The binder covered a largely helical surface of the target, a response regulator receiver domain-containing protein from Algoriphagus. Hydrophobic side chains lay along this surface, with charged residues among them and in the adjoining loops.

Target sequence: MKIKLLIIDDDKVSLLIAEKFLIVSGIKKIVQEILIFNKPIDALKLLFAAEDNDEMCQLWILLDINMPKISGWDFLNRVESVDLKKDVKVIMLTSSISEEDKNRAASYNSVYGYISKPLDMDKCNEIKQIILNSENGI

Starting design, a 67-residue minibinder: NNPPVDTSGLSKEEKRKFDFLVTAPVMIDYVFEQIKKAENGGEEDKEDLKLALKRLKDYLEKNKELF

Computed backbone of the complex, before any changes:
């Protein structure tokens, strides 16, 4: 099983900081690739590509909510509206701490966690545990 | 092939220092990239530099007491 980790956030600095923390945390022992997208449309293009992908590939997405044009909610709705023929799991990584947003995120079948920005080493360890528990716990 | 860093045994203050040492170089590198863009760019690039500088300044001020 190959695991790819996508990070989607329109804030370029937040993407770079998150990538650095994740690398330093050793998440590459669990995931084979980290991809960053400052435009959610580019990540959607990758997800919806019709090319013959490795069927043993699982996609984990760290997803911001507040993005212009295509919000994190718009992204989730698109991911869940079609059969992607890919194993896609999402962890929200967002500055929003509202209970309304947490509850809304939990209503999506693809969402496995909700983590507030800024990322730090403790939050990276939480992300690693969510991924590992999904593999063990079904 | 850098080994991962385990911070689980660190005190709260040591974790904050570690997190600062991961974050600050990334923000500094980003400011330098924005300086290069602003030297050859227009008003939008200059505004991007101002925002990057403000973020770095605010982050350093928030964390100055760690050192």
């Amino acid at each position: 099983m190959k695991i790819k980790l996508l990070i989607i956030d329109d804030d370029k600095v937040s993407l770079l900081i998150a990538e650095k923390f994740l690398i330093v945390s050793g998440i590459k022992k669990i995931v084979q690739e980290i991809l960053i997208f400052n435009k959610p449309i580019d990540a959607l293009k990758l997800l919806f590509a019709a090319e013959d992908n490795d069927e043993m590939c699982q996609l984990w997405i760290l997803l911001d909510i507040n993005m212009p044009k295509i919000s994190g909610w718009d992204f989730l709705n698109r991911v869940e509206s079609v059969d992607l023929k890919k194993d896609v799991k999402v962890i929200m990584l967002t500055s929003s701490i509202s209970e309304e947003d947490k509850n809304r995120a939990a209503s999506y079948n693809s969402v496995y966690g909700y983590i507030s920005k800024p990322l730090d080493m403790d939050k990276c360890n939480e992300i690693k545990q969510i991924i590992l528990n999904s593999e063990n716990g079904i | 092939n850098n080994p991962p860093v385990d911070t689980s045994g660190l005190s709260k203050e040591e974790k904050r220092k570690f997190d600062f040492l991961v974050t600050a170089p990334v923000m500094i590198d980003y400011v330098f990239e924005q300086i290069k863009k602003a030297e050859n760019g227009g008003e939008e690039d200059k505004e991007d530099l101002k925002l990057a500088l403000k973020r770095l300044k605010d982050y350093l001020e928030k964390n100055k007491e760690l050192f």

The binder met the target through its N-terminal loop, one face of its first helix and an arginine on its second. Each step applied one binder mutation to the current lead, the best design up to that point. All structures and binding outcomes here were computed, not measured.

Step 1 introduced Arg55Val in the second helix, where the arginine formed a salt bridge with target Asp11 and rested against target Val13. The mutation weakened predicted affinity and was dropped. Valine made no stable contact, probably being too short to reach, and a new contact between binder Met27 and target Ile17 did not compensate.

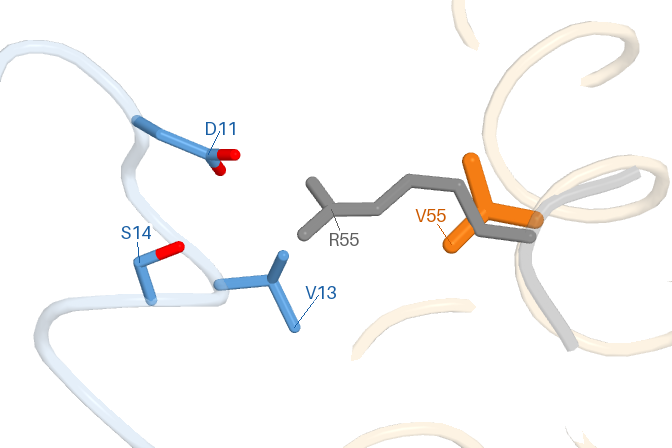
Arg55Val near target Asp11, Val13 and Ser14, with the old side chain gray, the new one orange and target residues blue. Here and below, any dashes link polar atoms that lie close in one sampled model; the text goes by what most predictions agree on, which may be fewer bonds.

Step 2 made Asp48Arg, at a second-helix position with no persistent target contact. The modeled complex suggested tighter binding, and the variant became the current lead. Arginine made no persistent contact either, so the contacts did not explain the gain, although the charge reversal may have acted indirectly.

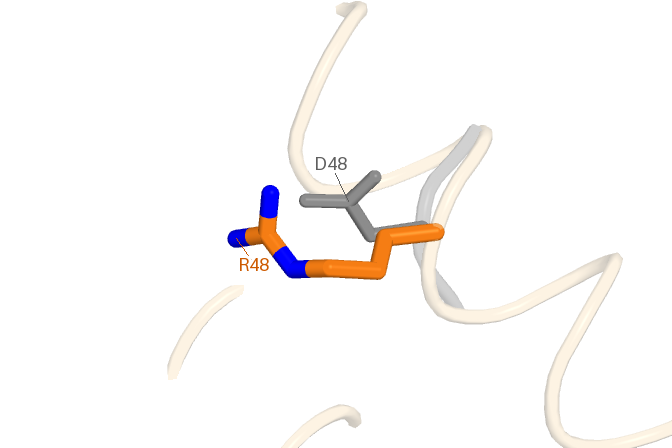
Asp48Arg, with no target residue close enough to be drawn.

Step 3 tested Pro25Gly in the first helix, where the proline had no regular partner on the target. In silico, affinity rose, and the mutation was carried forward with Arg48. Glycine also lacked a partner, but binder Tyr30 gained contact with target Leu16, while binder Pro4 lost contact with target Lys29. Proline tends to kink a helix, so its removal may have let this one settle differently.

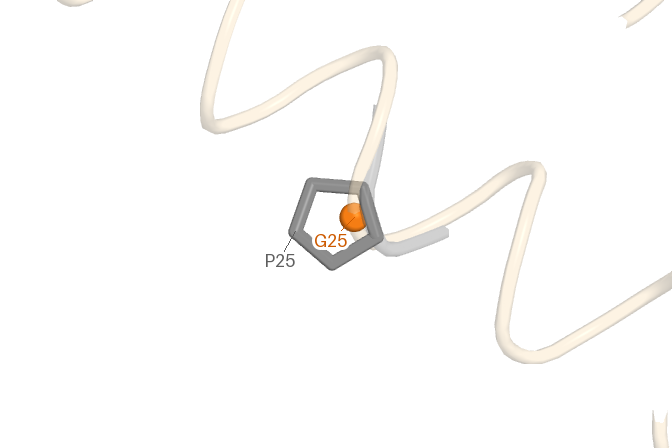
Pro25Gly, with no target residue within drawing range.

In step 4, Val22Ile enlarged a first-helix residue that lay against target Lys20 and Phe21. Predicted affinity stayed about the same, and the current lead was retained. Isoleucine kept both contacts and also reached target Val24, so the site appeared to accept an extra carbon without rewarding it.

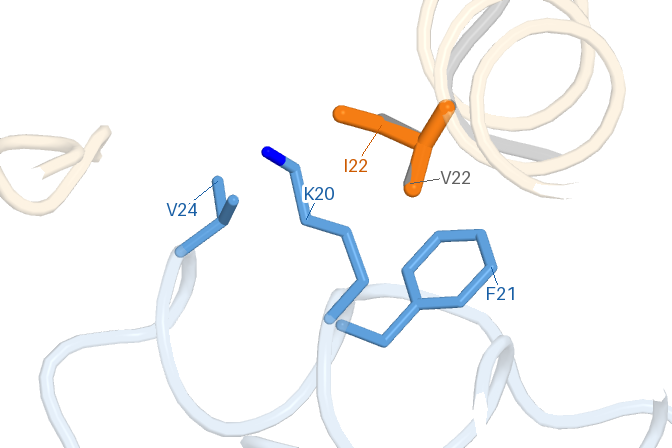
Val22Ile beside target Lys20, Phe21 and Val24.

Step 5 introduced Asp19Trp in the first helix. The aspartate touched target Phe21 and Asp120, despite sharing the latter's charge, and hydrogen-bonded to the backbone of target Met121. Modeling suggested much looser binding, and the mutation was discarded. The variant could not be placed reliably on the target; the bulky indole probably neither fitted nor replaced the hydrogen bond.

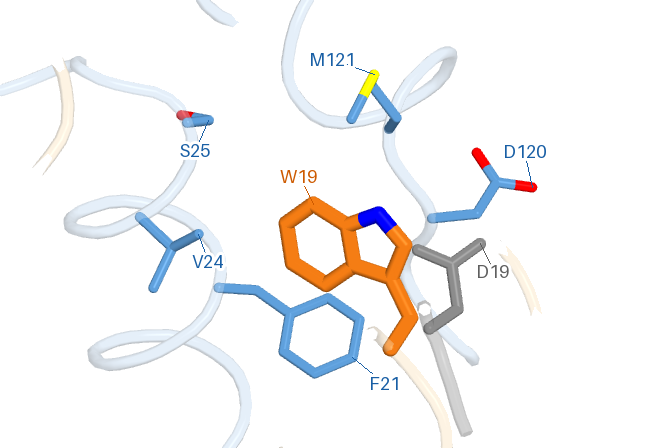
Asp19Trp with target Phe21, Val24, Ser25, Asp120 and Met121.

Step 6 made Val26Ser, where the first-helix valine nestled among target Leu16, Ile17 and Lys20. Computed affinity fell sharply, and valine was kept. No dependable binding arrangement emerged, plausibly because a small polar side chain could not fill this nonpolar site.

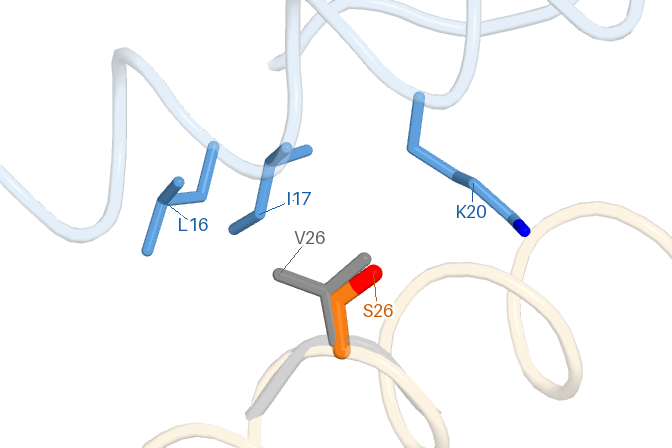
Val26Ser laid onto the earlier design's pose, with target Leu16, Ile17 and Lys20.

Step 7 moved to the N-terminal loop with Pro4Val, replacing a proline that touched target Gly26. Predicted affinity was essentially unaltered, and the current lead stood. Valine made the same contact, suggesting that the proline ring was not specifically needed.

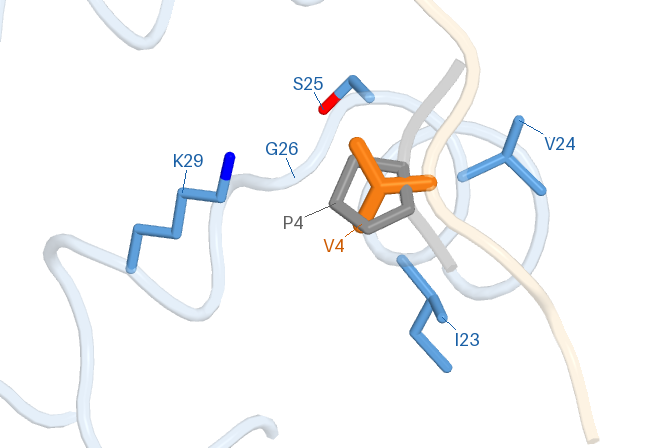
Pro4Val near target Ile23, Val24, Ser25, Gly26 and Lys29.

Step 8 tested Arg55Lys, again replacing the arginine that engaged target Asp11 and Val13. The model indicated looser binding, so arginine remained. Lysine preserved the salt bridge but lost Val13. Together with the valine variant, this implied that charge alone was insufficient and that arginine's broad, flat end also supplied useful packing.

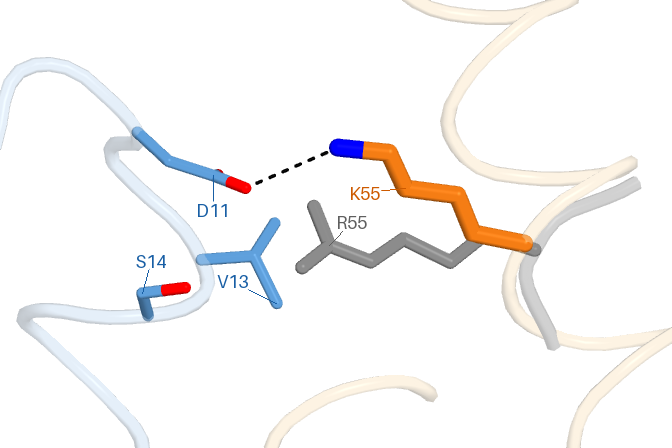
Arg55Lys near target Asp11, Val13 and Ser14.

In step 9, Val22Thr altered the valine lying on target Lys20 and Phe21. In silico, affinity declined, and the mutation was not adopted. Threonine, similar in shape, kept both contacts but exchanged a methyl for a hydroxyl. Since isoleucine had been tolerated, polarity against the aromatic ring and lysine's aliphatic stem was the likely cost.

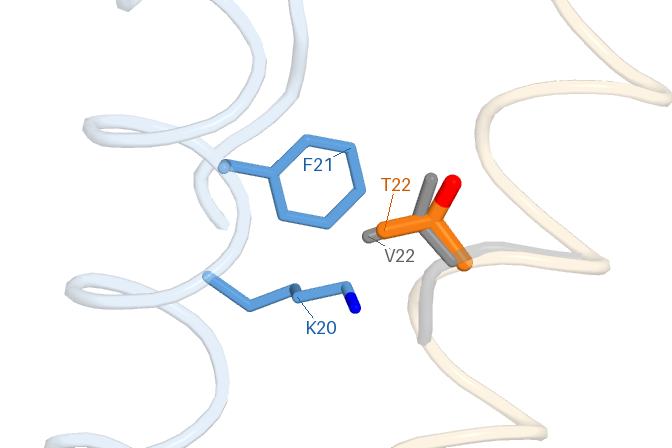
Val22Thr beside target Lys20 and Phe21.

Step 10 introduced Phe18Ile in the first helix, where the aromatic ring spanned target Val24 and Met121. Predicted affinity was greatly weakened, and phenylalanine stayed. Isoleucine lost Val24 and only grazed Met121. Bridging the two evidently required reach and surface area as well as hydrophobicity.

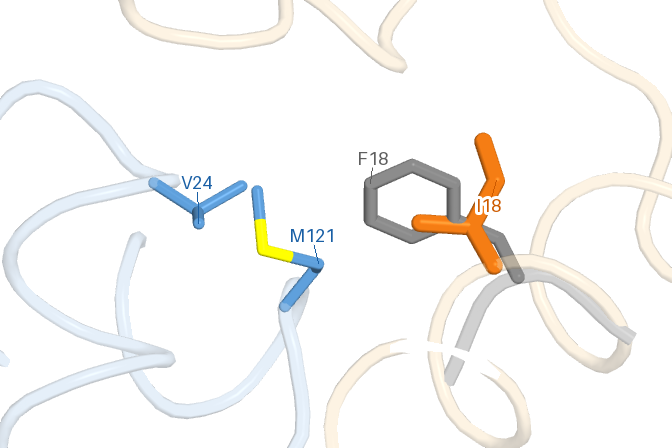
Phe18Ile with target Val24 and Met121.

Step 11 made Lys15Ile, at a first-helix lysine paired with target Asp122. The modeled complex suggested little change in binding, and the current lead was kept. The salt bridge disappeared with no contact in its place, and binder Thr7 left target Met121. The ion pair probably contributed little, as is common when water competes for both charges.

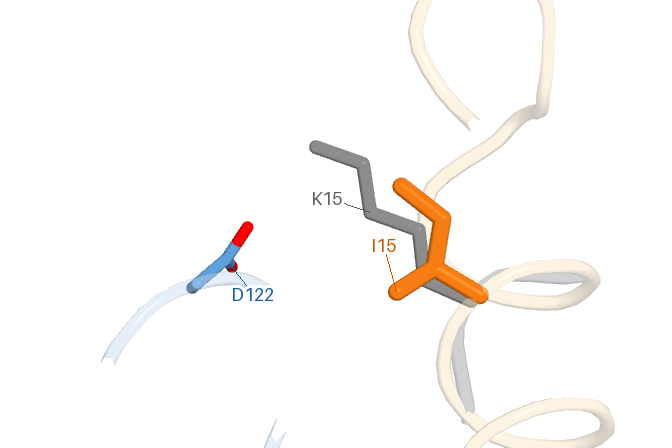
Lys15Ile near target Asp122.

Step 12 tested Val26Leu at the valine contacting target Leu16, Ile17 and Lys20. Computed affinity dropped steeply, and the variant was set aside. Leucine retained Ile17 and Lys20, but both it and binder Tyr30 lost Leu16. With serine also disfavored, the site seemed to need valine's compact nonpolar shape; the longer leucine may have displaced the helix.

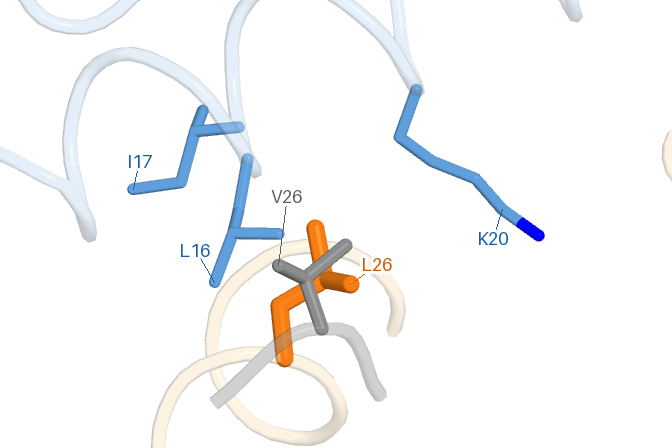
Val26Leu among target Leu16, Ile17 and Lys20.

In step 13, Thr23Val replaced a first-helix threonine resting on target Ile17. Predicted affinity was left much as it was, and the mutation was not carried forward. Valine kept Ile17 and added target Phe21, which suggested that neither the hydroxyl nor the extra contact mattered much.

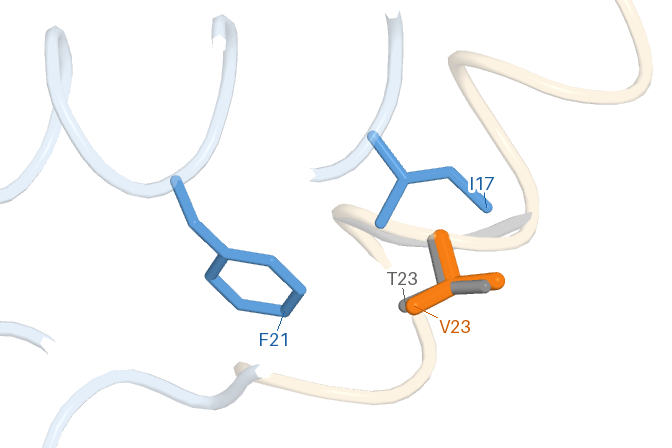
Thr23Val beside target Ile17 and Phe21.

Step 14 introduced Asp19Ser, at the aspartate that touched target Phe21 and Asp120 and bonded to the target Met121 backbone. Modeling pointed to looser binding, and aspartate was retained. Serine contacted only Phe21, and binder Tyr30 lost target Leu16. As with tryptophan, the aspartate's backbone hydrogen bond was gone, and its value apparently outweighed any repulsion from Asp120.

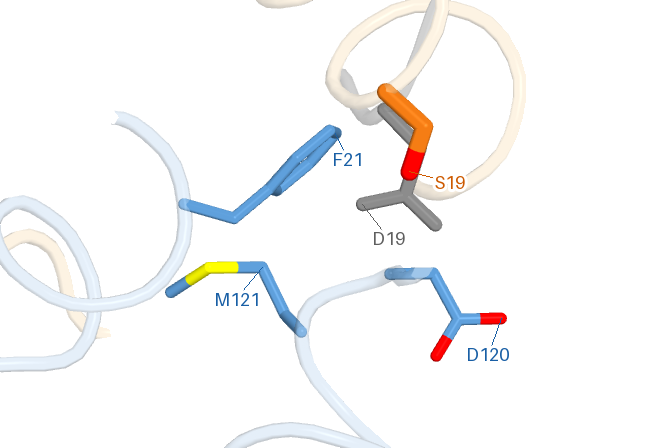
Asp19Ser with target Phe21, Asp120 and Met121.

Step 15 made Asn2Gln, where the loop asparagine hydrogen-bonded to target Lys20. In silico, affinity was about equal, leaving the current lead in place. Glutamine formed the same bond, the loop presumably accommodating its longer amide side chain.

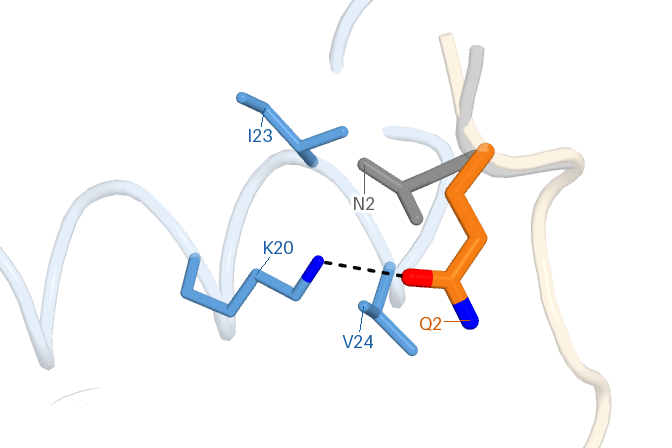
Asn2Gln near target Lys20, Ile23 and Val24.

Step 16 tested Pro4Phe at the proline touching target Gly26. The mutation weakened predicted affinity and was dropped. Phenylalanine kept Gly26 and added target Lys29, so the contacts did not account for the decline, although the large ring may have strained the loop.

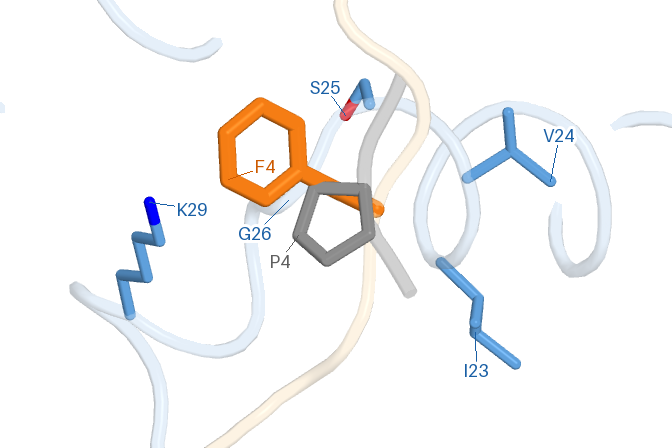
Pro4Phe near target Ile23, Val24, Ser25, Gly26 and Lys29.

In step 17, Pro4Ile replaced the same proline against target Gly26. The modeled complex suggested no appreciable change in binding, and proline stayed. Isoleucine touched only Gly26, as valine had, consistent with a position tolerant of modest aliphatic side chains.

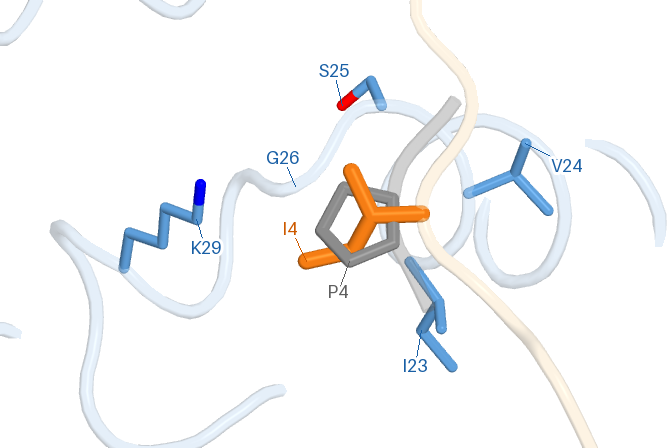
Pro4Ile near target Ile23, Val24, Ser25, Gly26 and Lys29.

The best design overall was that of step 3, carrying Asp48Arg and Pro25Gly. It had a confidently modeled interface and was predicted to bind far better than the starting design, although neither new residue made a stable target contact.

Final design: NNPPVDTSGLSKEEKRKFDFLVTAGVMIDYVFEQIKKAENGGEEDKERLKLALKRLKDYLEKNKELF

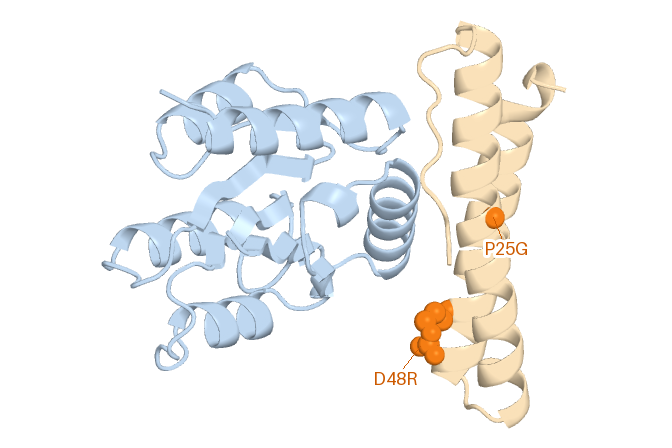
The whole final complex, with the target pale blue, the binder pale orange and side chains differing from the start as orange spheres.

For this target, the predictions favored a closely fitted nonpolar face on the binder's first helix. They called for a large aromatic at position 18 to span target Val24 and Met121, valine or isoleucine at 22 against target Lys20 and Phe21, and valine at 26 against target Leu16, Ile17 and Lys20. Two charged binder residues were also favored: Asp19, bonding to the target Met121 backbone, and Arg55, engaging target Asp11 and Val13. Away from direct contact, glycine was preferred to proline at 25 and arginine to aspartate at 48, while binder positions 2, 15 and 23 tolerated the substitutions tried. The models advised against polar side chains at binder positions 22 and 26, a longer one at 26, smaller ones at 18 and 55, a bulky aromatic at 4 and the loss of aspartate at 19.